A cysteine lies among the leucines and asparagines of a small helical patch on the target, a PTS EIIB type-3 domain-containing protein from Enterococcus. The binder, a nanobody of 121 residues, is modelled against this patch. All structures and binding effects described here are predicted by computation, and none has been measured.

Target sequence, possibly a single domain of the protein: MKKTILLVCTTGLTTNILVAKMQKLIFANDLPLELIAVPATELEREFAQYHADALLLSPQVRYLRPVVEKLVQDQQIPYEVINMAAYGMMDEVRILNSACTLLE

Starting binder sequence: QVQLQESGGGLVQPGGSLRLSCAASGRFSSNSWASWFRQAPGKEREFVAVAFSSGGGTFYADSVQGRFTVSRDDAKNTVYLQMNSLKPEDTAVYYCAIWDPGRGPGSKSYWGQGTQVTVSS

In silico complex, binder last:
């Protein structure tokens, strides 16, 4: 059964490349994970539609922490802000490893 | 190239335990991921567990969470899978695999030949 990770982000080239790299890594290792990129402006709508097992926030959307905390409180869904250095380097291995740690 | 050899499979009764080992012919990187997959008759190969980079975390398929433990001993070039509370549905050929990050597109994966685990009364 797959776990669902919502990656909350802005739209842009760096974000698209990072998401593609993470999805490639998931596929190459047959991990039972689904990564869905969610624009910050659609967070509440998309969260209501999907059963998320964890949320990752890109550094640009860290201002959404209060909104995320409110959304996840009843279900105790874990979340974290992606490390700035890892995001800037598009370090998909480090970011995915952190996301998997949230899911345990 | 790294060659992988699984061992420790066998026949065990439901509720029993087995420990699988995967010996590598050479050193694998501390940044590599070591994983276990399994394939039951008539089914596609499925993910079981992964030990991330040395000192990193682990991750498990829902069907084995809490019953199986993956570990790695980089000094011995060996990966382990401790399987407890075995069920008939765990019957499969178990494969270990090493994924080596840091090479461009198409990062290499090395696969073992598999070891049979049969859980039956």
């Amino acid at each position: 059964m797959k776990k669902t990770i919502l990656l909350v982000c802005t739209t842009g080239l760096t974000t698209n490349i990072l998401v593609a790299k993470m999805q490639k890594l998931i596929f190459a290792n047959d991990l039972p994970l689904e990564l869905i990129a969610v624009p910050a402006t659609e967070l509440e709508r998309e969260f209501a539609q999907y059963h998320a097992d964890a949320l990752l926030l890109s550094p640009q959307v860290r201002y959404l922490r209060p909104v995320v905390e409110k959304l996840v409180q009843d279900q105790q869904i874990p979340y974290e802000v992606i490390n700035m250095a890892a995001y800037g380097m598009m370090d998909e291995v480090r970011i995915l490893n952190s996301a998997c740690t949230l899911l345990e | 190239q790294v060659q992988l050899q699984e061992s420790g499979g066998g026949l065990v009764q439901p509720g029993g335990s087995l420990r699988l080992s995967c010996a590598a012919s050479g050193r694998f990187s501390s940044n590599s991921w070591a994983s276990w997959f399994r394939q039951a008759p008539g089914k596609e190969r499925e993910f079981v567990a992964v030990a991330f980079s040395s000192g990193g975390g682990t991750f498990y398929a829902d069907s084995v969470q809490g019953r199986f433990t993956v570990s790695r001993d980089d000094a011995k070039n060996t990966v382990y899978l401790q399987m407890n509370s075995l069920k008939p549905e765990d019957t499969a050929v178990y494969y270990c695999a090493i994924w080596d990050p840091g090479r461009g597109p198409g990062s290499k994966s090395y696969w073992g030949q598999g070891t049979q685990v049969t859980v039956s009364s």

Numbering runs sequentially along each chain and follows no antibody scheme. The cysteine is target C100, and in the starting model binder F52 and F59 both lie against it. Binder W33 and W99 meet the target's helices around L25, N29 and V93. In the binder's framework, F37 touches target D30, F47 touches target L31 and P32, and D62 forms a salt bridge with target K3. Each design is compared with the parent, the best binder up to that point.

## Design 1: A34->F and F52->I

Binder A34, in CDR1, has no lasting contact with the target, while F52, in CDR2, rests against target N97 and C100. Under A34->F and F52->I, the predicted affinity moves sharply downward.

The model no longer places the binder reliably, so there are no new contacts to read. Isoleucine may cover the helix less well than a flat ring, or the bulk added at 34 may strain the binder's fold. The pair does not separate these possibilities, and the starting binder remains the parent.

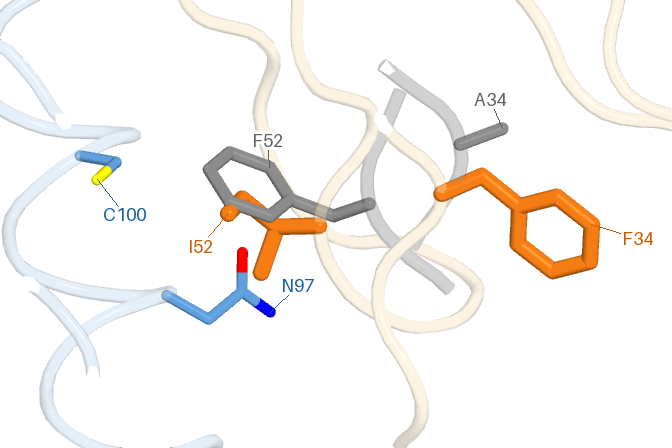
Binder changes A34->F and F52->I with target N97 and C100, showing old side chains in gray, new ones in orange and target residues in blue. Only one of the repeated predictions is pictured each time, with dashes for its possible hydrogen bonds; the description keeps to bonds found in a majority of the models.

## Design 2: S53->P

Binder S53, in CDR2, makes no steady contact with the target. Note on S53->P: predicted binding goes down a long way.

No dependable arrangement of the complex emerges, and lost contacts cannot explain why. Proline restricts the backbone and removes an amide hydrogen, which may not suit the loop as it sits in this parent. The change is dropped.

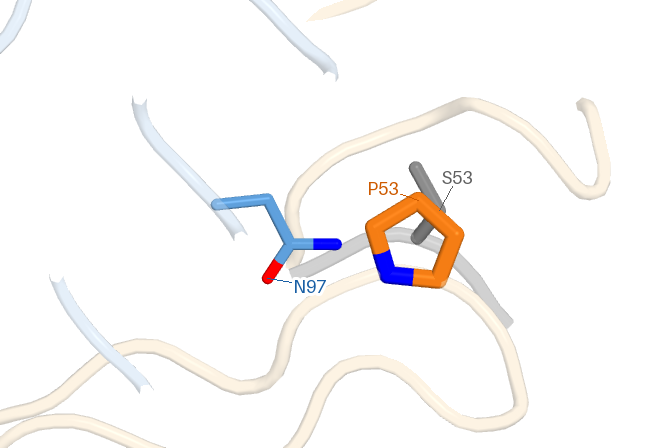
Binder change S53->P, with target N97.

## Design 3: F59->Y

The ring of binder F59, in CDR2, lies against target P32, L33, C100 and L103, and its backbone hydrogen-bonds to target E104. Adding F59->Y to the binder should make binding weaker.

Tyrosine reaches the same nonpolar residues, but the bond to E104 is gone. Its hydroxyl may be awkward to accommodate in such greasy surroundings and may nudge the backbone aside. F59 stays.

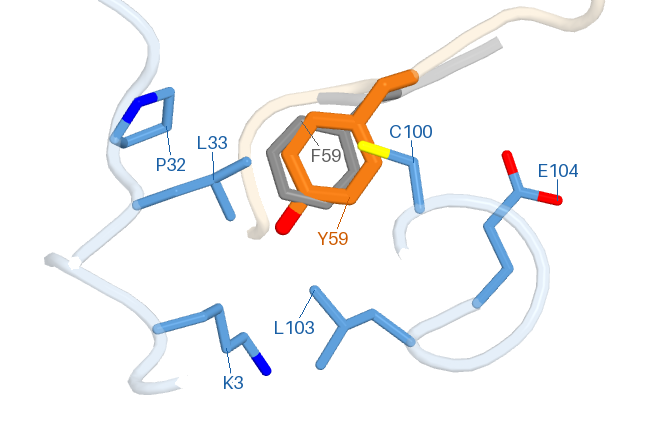
Binder change F59->Y, with target P32, L33, C100, L103 and E104.

## Design 4: G106->R

Binder G106 sits in CDR3 with no regular partner on the target. For the G106->R variant, the predicted strength of binding persists at about the parent's level.

Arginine finds no partner either. The position probably faces solvent, where a long, charged side chain costs little and gains little. The parent is unchanged.

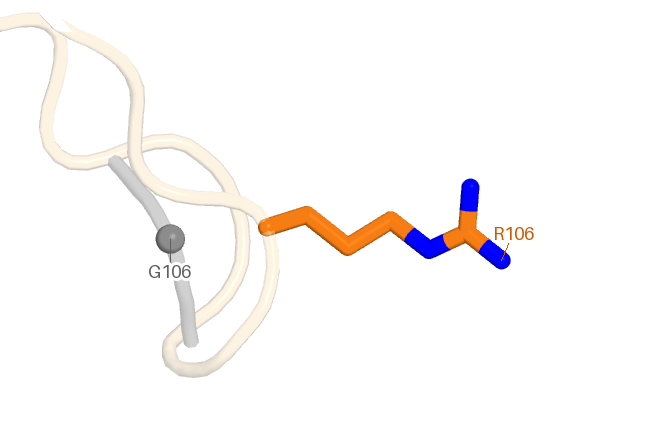
Binder change G106->R, with no target residue close enough to be drawn.

## Design 5: W33->S

Binder W33, in CDR1, spreads across target L25, N29, V93 and L96. The binder is altered by W33->S, and its predicted grip on the target is greatly loosened.

The binder's position becomes uncertain. Serine is small and polar, and probably leaves bare the leucine and valine surface that the tryptophan covers. W33 is retained.

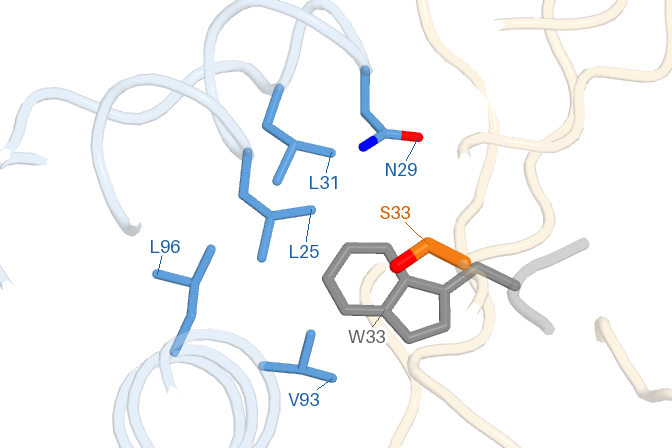
Binder change W33->S, with target L25, N29, V93 and L96.

## Design 6: F52->G and F59->R

Binder F52 touches target N97 and C100. Binder F59 shares C100, also meets target P32, L33 and L103, and bonds through its backbone to E104. The computed affinity conferred by F52->G and F59->R trails that of the parent by a wide margin.

The model cannot settle on a binding mode. Both rings around the cysteine are gone, with no side chain left at one position and a charge at the other. Either loss could be responsible, and neither change is kept.

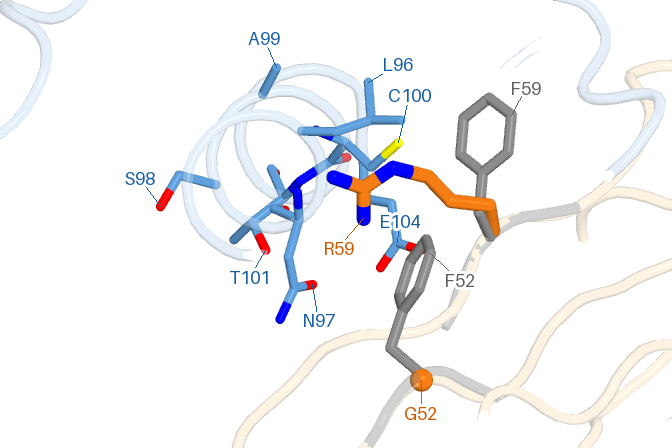
Binder changes F52->G and F59->R, laid onto the parent's pose, with target residues including N97, C100 and E104.

## Design 7: F52->S

Binder F52, the CDR2 ring against target N97 and C100, now changes on its own. Under F52->S, the modelled affinity moves steeply downward.

Again the complex has no trustworthy geometry. This time the loss belongs to position 52 alone, which suggests that the helix needs broad nonpolar cover here. The isoleucine and glycine designs agree, although each carries a second change. F52 stays.

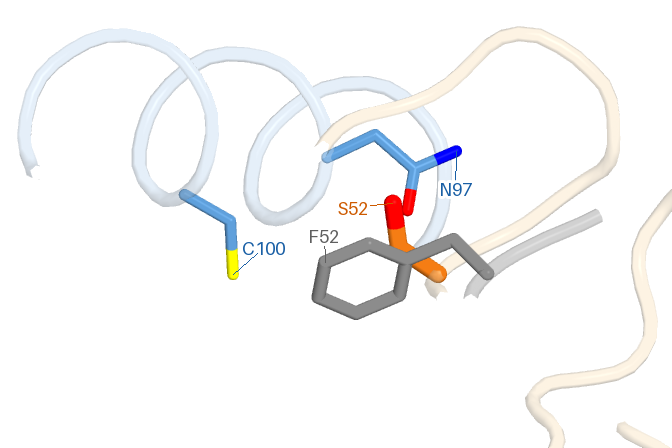
Binder change F52->S, with target N97 and C100.

## Design 8: T58->W and F59->Y

Binder T58, in CDR2, only grazes target E104. Its neighbour F59 bonds to that residue through the backbone and fits against target P32, L33, C100 and L103. Note on T58->W and F59->Y: expected binding goes down heavily.

The binder has no well-defined placement. F59->Y alone gives a milder predicted loss, so the tryptophan appears to add a penalty, perhaps by crowding the target's chain end. Both changes are discarded.

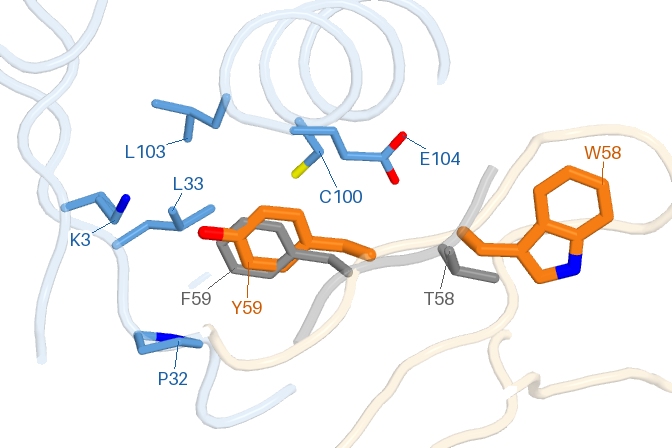
Binder changes T58->W and F59->Y, with target P32, L33, C100, L103 and E104.

## Design 9: F59->H

Binder F59 occupies the nonpolar patch formed by target P32, L33, C100 and L103, beside E104. Adding F59->H to the binder should make binding much weaker.

The resulting model is too uncertain to supply contacts. Histidine keeps a flat ring, but a smaller and more polar one, so ring shape alone seems insufficient for this patch. The parent stands.

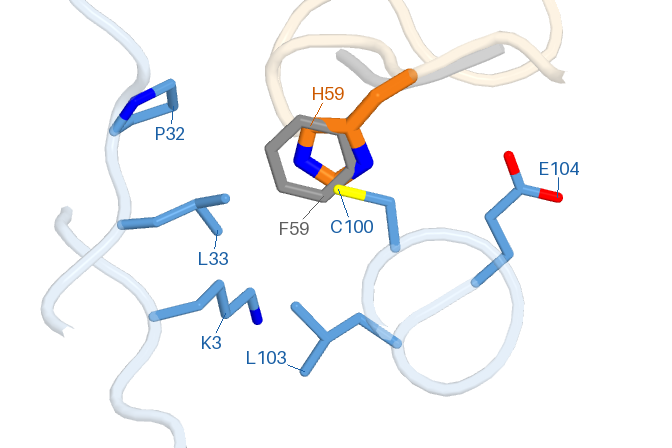
Binder change F59->H, with target P32, L33, C100, L103 and E104.

## Design 10: F59->N

The same binder phenylalanine, against target P32, L33, C100 and L103, is exchanged for a small amide. For the F59->N variant, the predicted strength of binding shrinks severely.

No convincing complex forms in the model. Tyrosine, which keeps the whole benzene ring, fares least badly of the replacements at 59, so the position probably needs both size and nonpolar character. F59 remains.

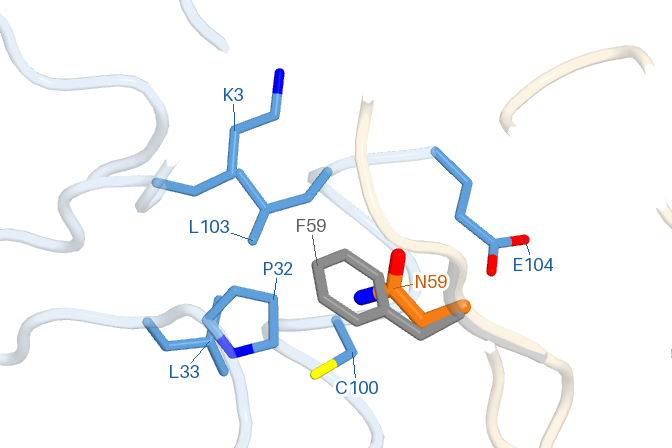
Binder change F59->N, laid onto the parent's pose, with target P32, L33, C100, L103 and E104.

## Design 11: G57->Q

Binder G57, in CDR2, just brushes target N97. The binder is altered by G57->Q, and its computed grip on the target is loosened considerably.

The model loses a clear position for the binder. Glycine allows close approach and backbone angles that other residues resist, so glutamine may either crowd the helix or distort the loop. G57 is kept.

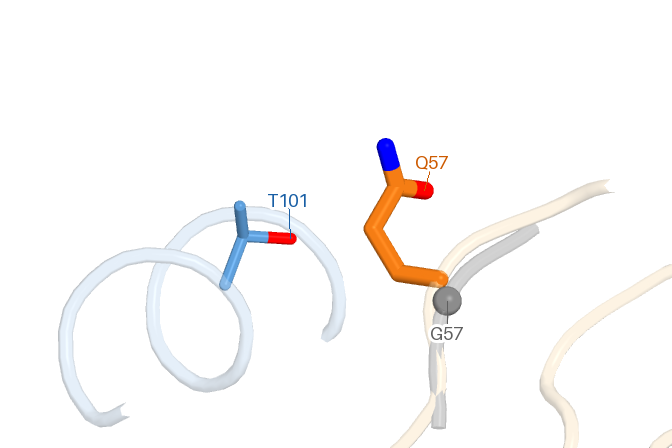
Binder change G57->Q, with target T101.

## Design 12: P101->Y

Binder P101, in CDR3, makes only faint contact with target V93. The predicted affinity conferred by P101->Y trails that of the parent.

The binder's placement is unreliable, and so faint an original contact explains little. Proline may help shape the loop that presents binder W99, or tyrosine may simply be too large. The starting binder is still the parent.

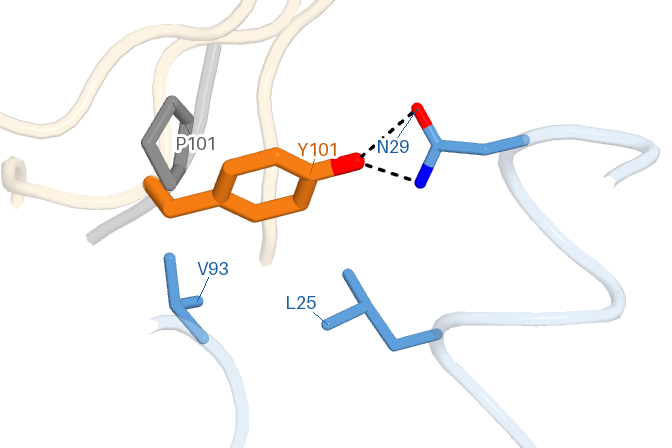
Binder change P101->Y, with target L25, N29 and V93.

## Design 13: G56->Y

Binder G56, in CDR2, has no consistent contact with the target. Under G56->Y, the predicted affinity moves strongly upward.

The tyrosine lies against target N97 and S98. Binder W33 and the backbone of binder S53 gain hydrogen bonds to N97, while binder F52 loses touch with it. Binder V50 now meets target L31. The ring probably covers helix surface that glycine leaves unused, and helps seat the surrounding loops. This design becomes the parent.

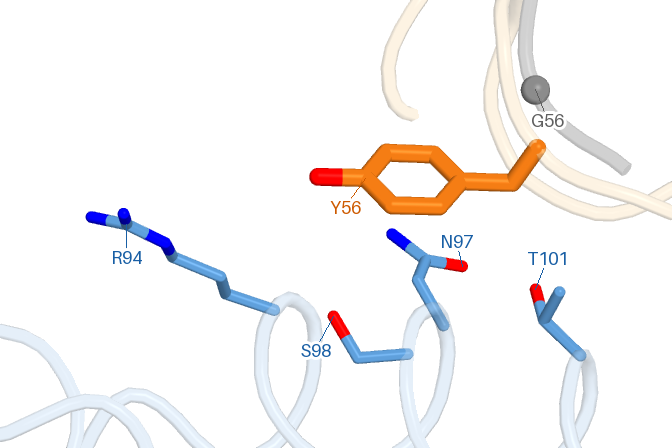
Binder change G56->Y, with target R94, N97, S98 and T101.

## Design 14: W33->F

In the new parent, binder W33 touches target L25, N29, L31 and L96 and hydrogen-bonds to N97. Note on W33->F: predicted binding goes up.

Phenylalanine meets target L25, N29 and V93 and cannot make that hydrogen bond. Binder S53 also loses its bonds to N97, and the backbone of binder T58 loses one to target E104. In exchange, binder F52 returns to N97 and binder Y56 reaches target V93 and R94.

The smaller ring may let the aromatic residues fit the helix better, outweighing the lost bonds. Given the serine result, the position still seems to need a sizeable nonpolar group. The parent now carries F33 and Y56.

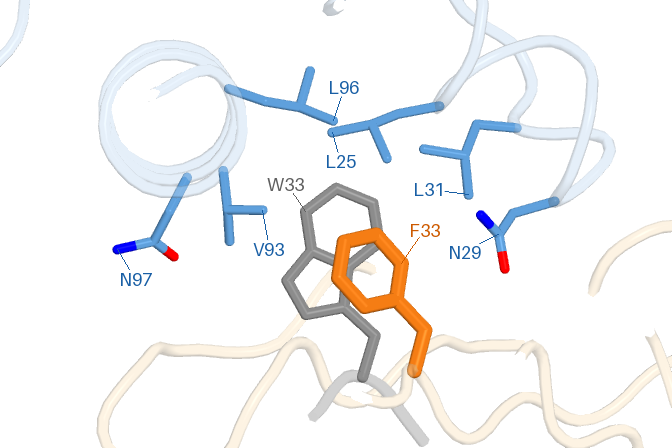
Binder change W33->F, with target L25, N29, L31, V93, L96 and N97.

## Design 15: F33->W and Y56->Q

Binder F33 contacts target L25, N29 and V93, and binder Y56 lies along target V93, R94 and N97. Adding F33->W and Y56->Q to the binder should make binding far weaker.

Tryptophan keeps the same partners. Glutamine hydrogen-bonds to N97 through both backbone and side chain, but gives up the ring's broad contact. Binder V50 leaves target L31, binder W99 leaves target A28, and the backbone bond from binder G57 to N97 disappears.

Design 13 also has W33 and trails the parent by less, so the glutamine probably accounts for part of the loss. Hydrogen bonds seem a poor substitute for a ring at 56. Neither change is carried forward.

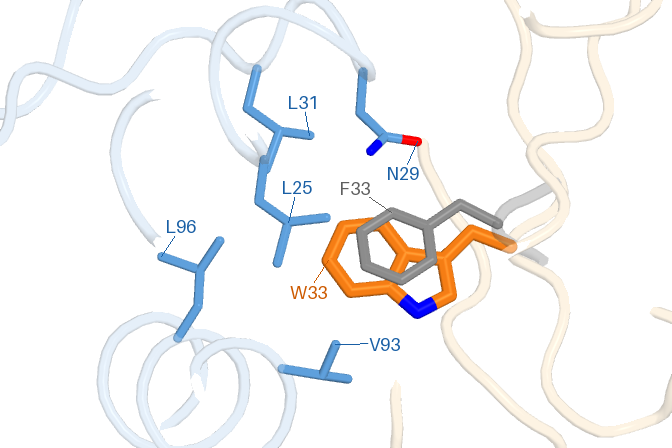
Binder change F33->W, with target L25, N29, L31, V93 and L96.

## Design 16: N31->D and S53->P

Binder N31, in CDR1, has no stable contact with the target, and binder S53 lightly touches target V93. For the variant with N31->D and S53->P, the predicted strength of binding grows.

The aspartate stays out of contact. Proline settles against V93, a suitable nonpolar partner, and binder W99 gains target K24. S53->P alone causes a large predicted loss in the starting binder, so its effect seems to depend on context: F33 and Y56 may position the loop to accept it. The aspartate could also contribute indirectly, and neither change can take sole credit. Both are kept.

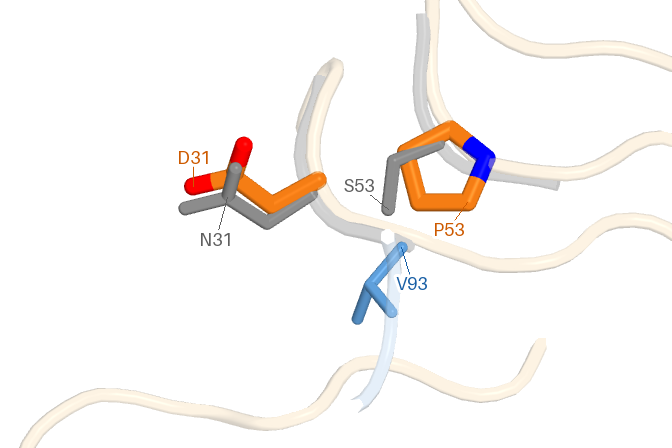
Binder changes N31->D and S53->P, with target V93.

## The final binder

Design 16 is the best overall, carrying N31->D, W33->F, S53->P and G56->Y. It is predicted to bind far better than the starting binder, and its interface is modelled with confidence.

Final sequence: QVQLQESGGGLVQPGGSLRLSCAASGRFSSDSFASWFRQAPGKEREFVAVAFPSGYGTFYADSVQGRFTVSRDDAKNTVYLQMNSLKPEDTAVYYCAIWDPGRGPGSKSYWGQGTQVTVSS

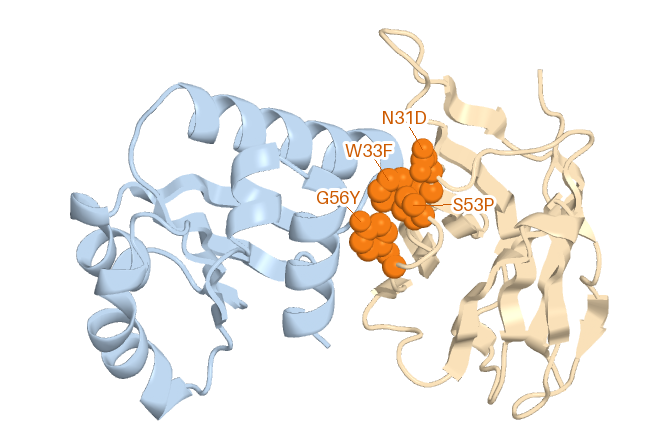
The whole final complex, with the target in pale blue, the binder in pale orange and the side chains that differ from the start as orange spheres.

## What the target wants

The predictions favor aromatic cover over the target's helices. Around target C100, they favor phenylalanine at binder 52, against L96 and N97, and at binder 59, against P32, L33 and L103. They favor tyrosine at binder 56, along target V93, R94 and N97. At binder 33, facing target L25, N29 and V93, phenylalanine is preferred to tryptophan once Y56 is present.

Glycine suits binder 57, whose backbone bonds to target N97, and proline is worth keeping at binder 101. Proline at binder 53 is favored only in the company of D31, F33 and Y56. Binder F37, F47, V50, D62 and W99 complete the modelled interface, although no design tests them.

The predictions argue against small or polar replacements for the interface rings, even a single added hydroxyl at 59, and against extra bulk at 57 or, with Y59, at 58. On this target, well-fitted rings appear to matter more than additional hydrogen bonds.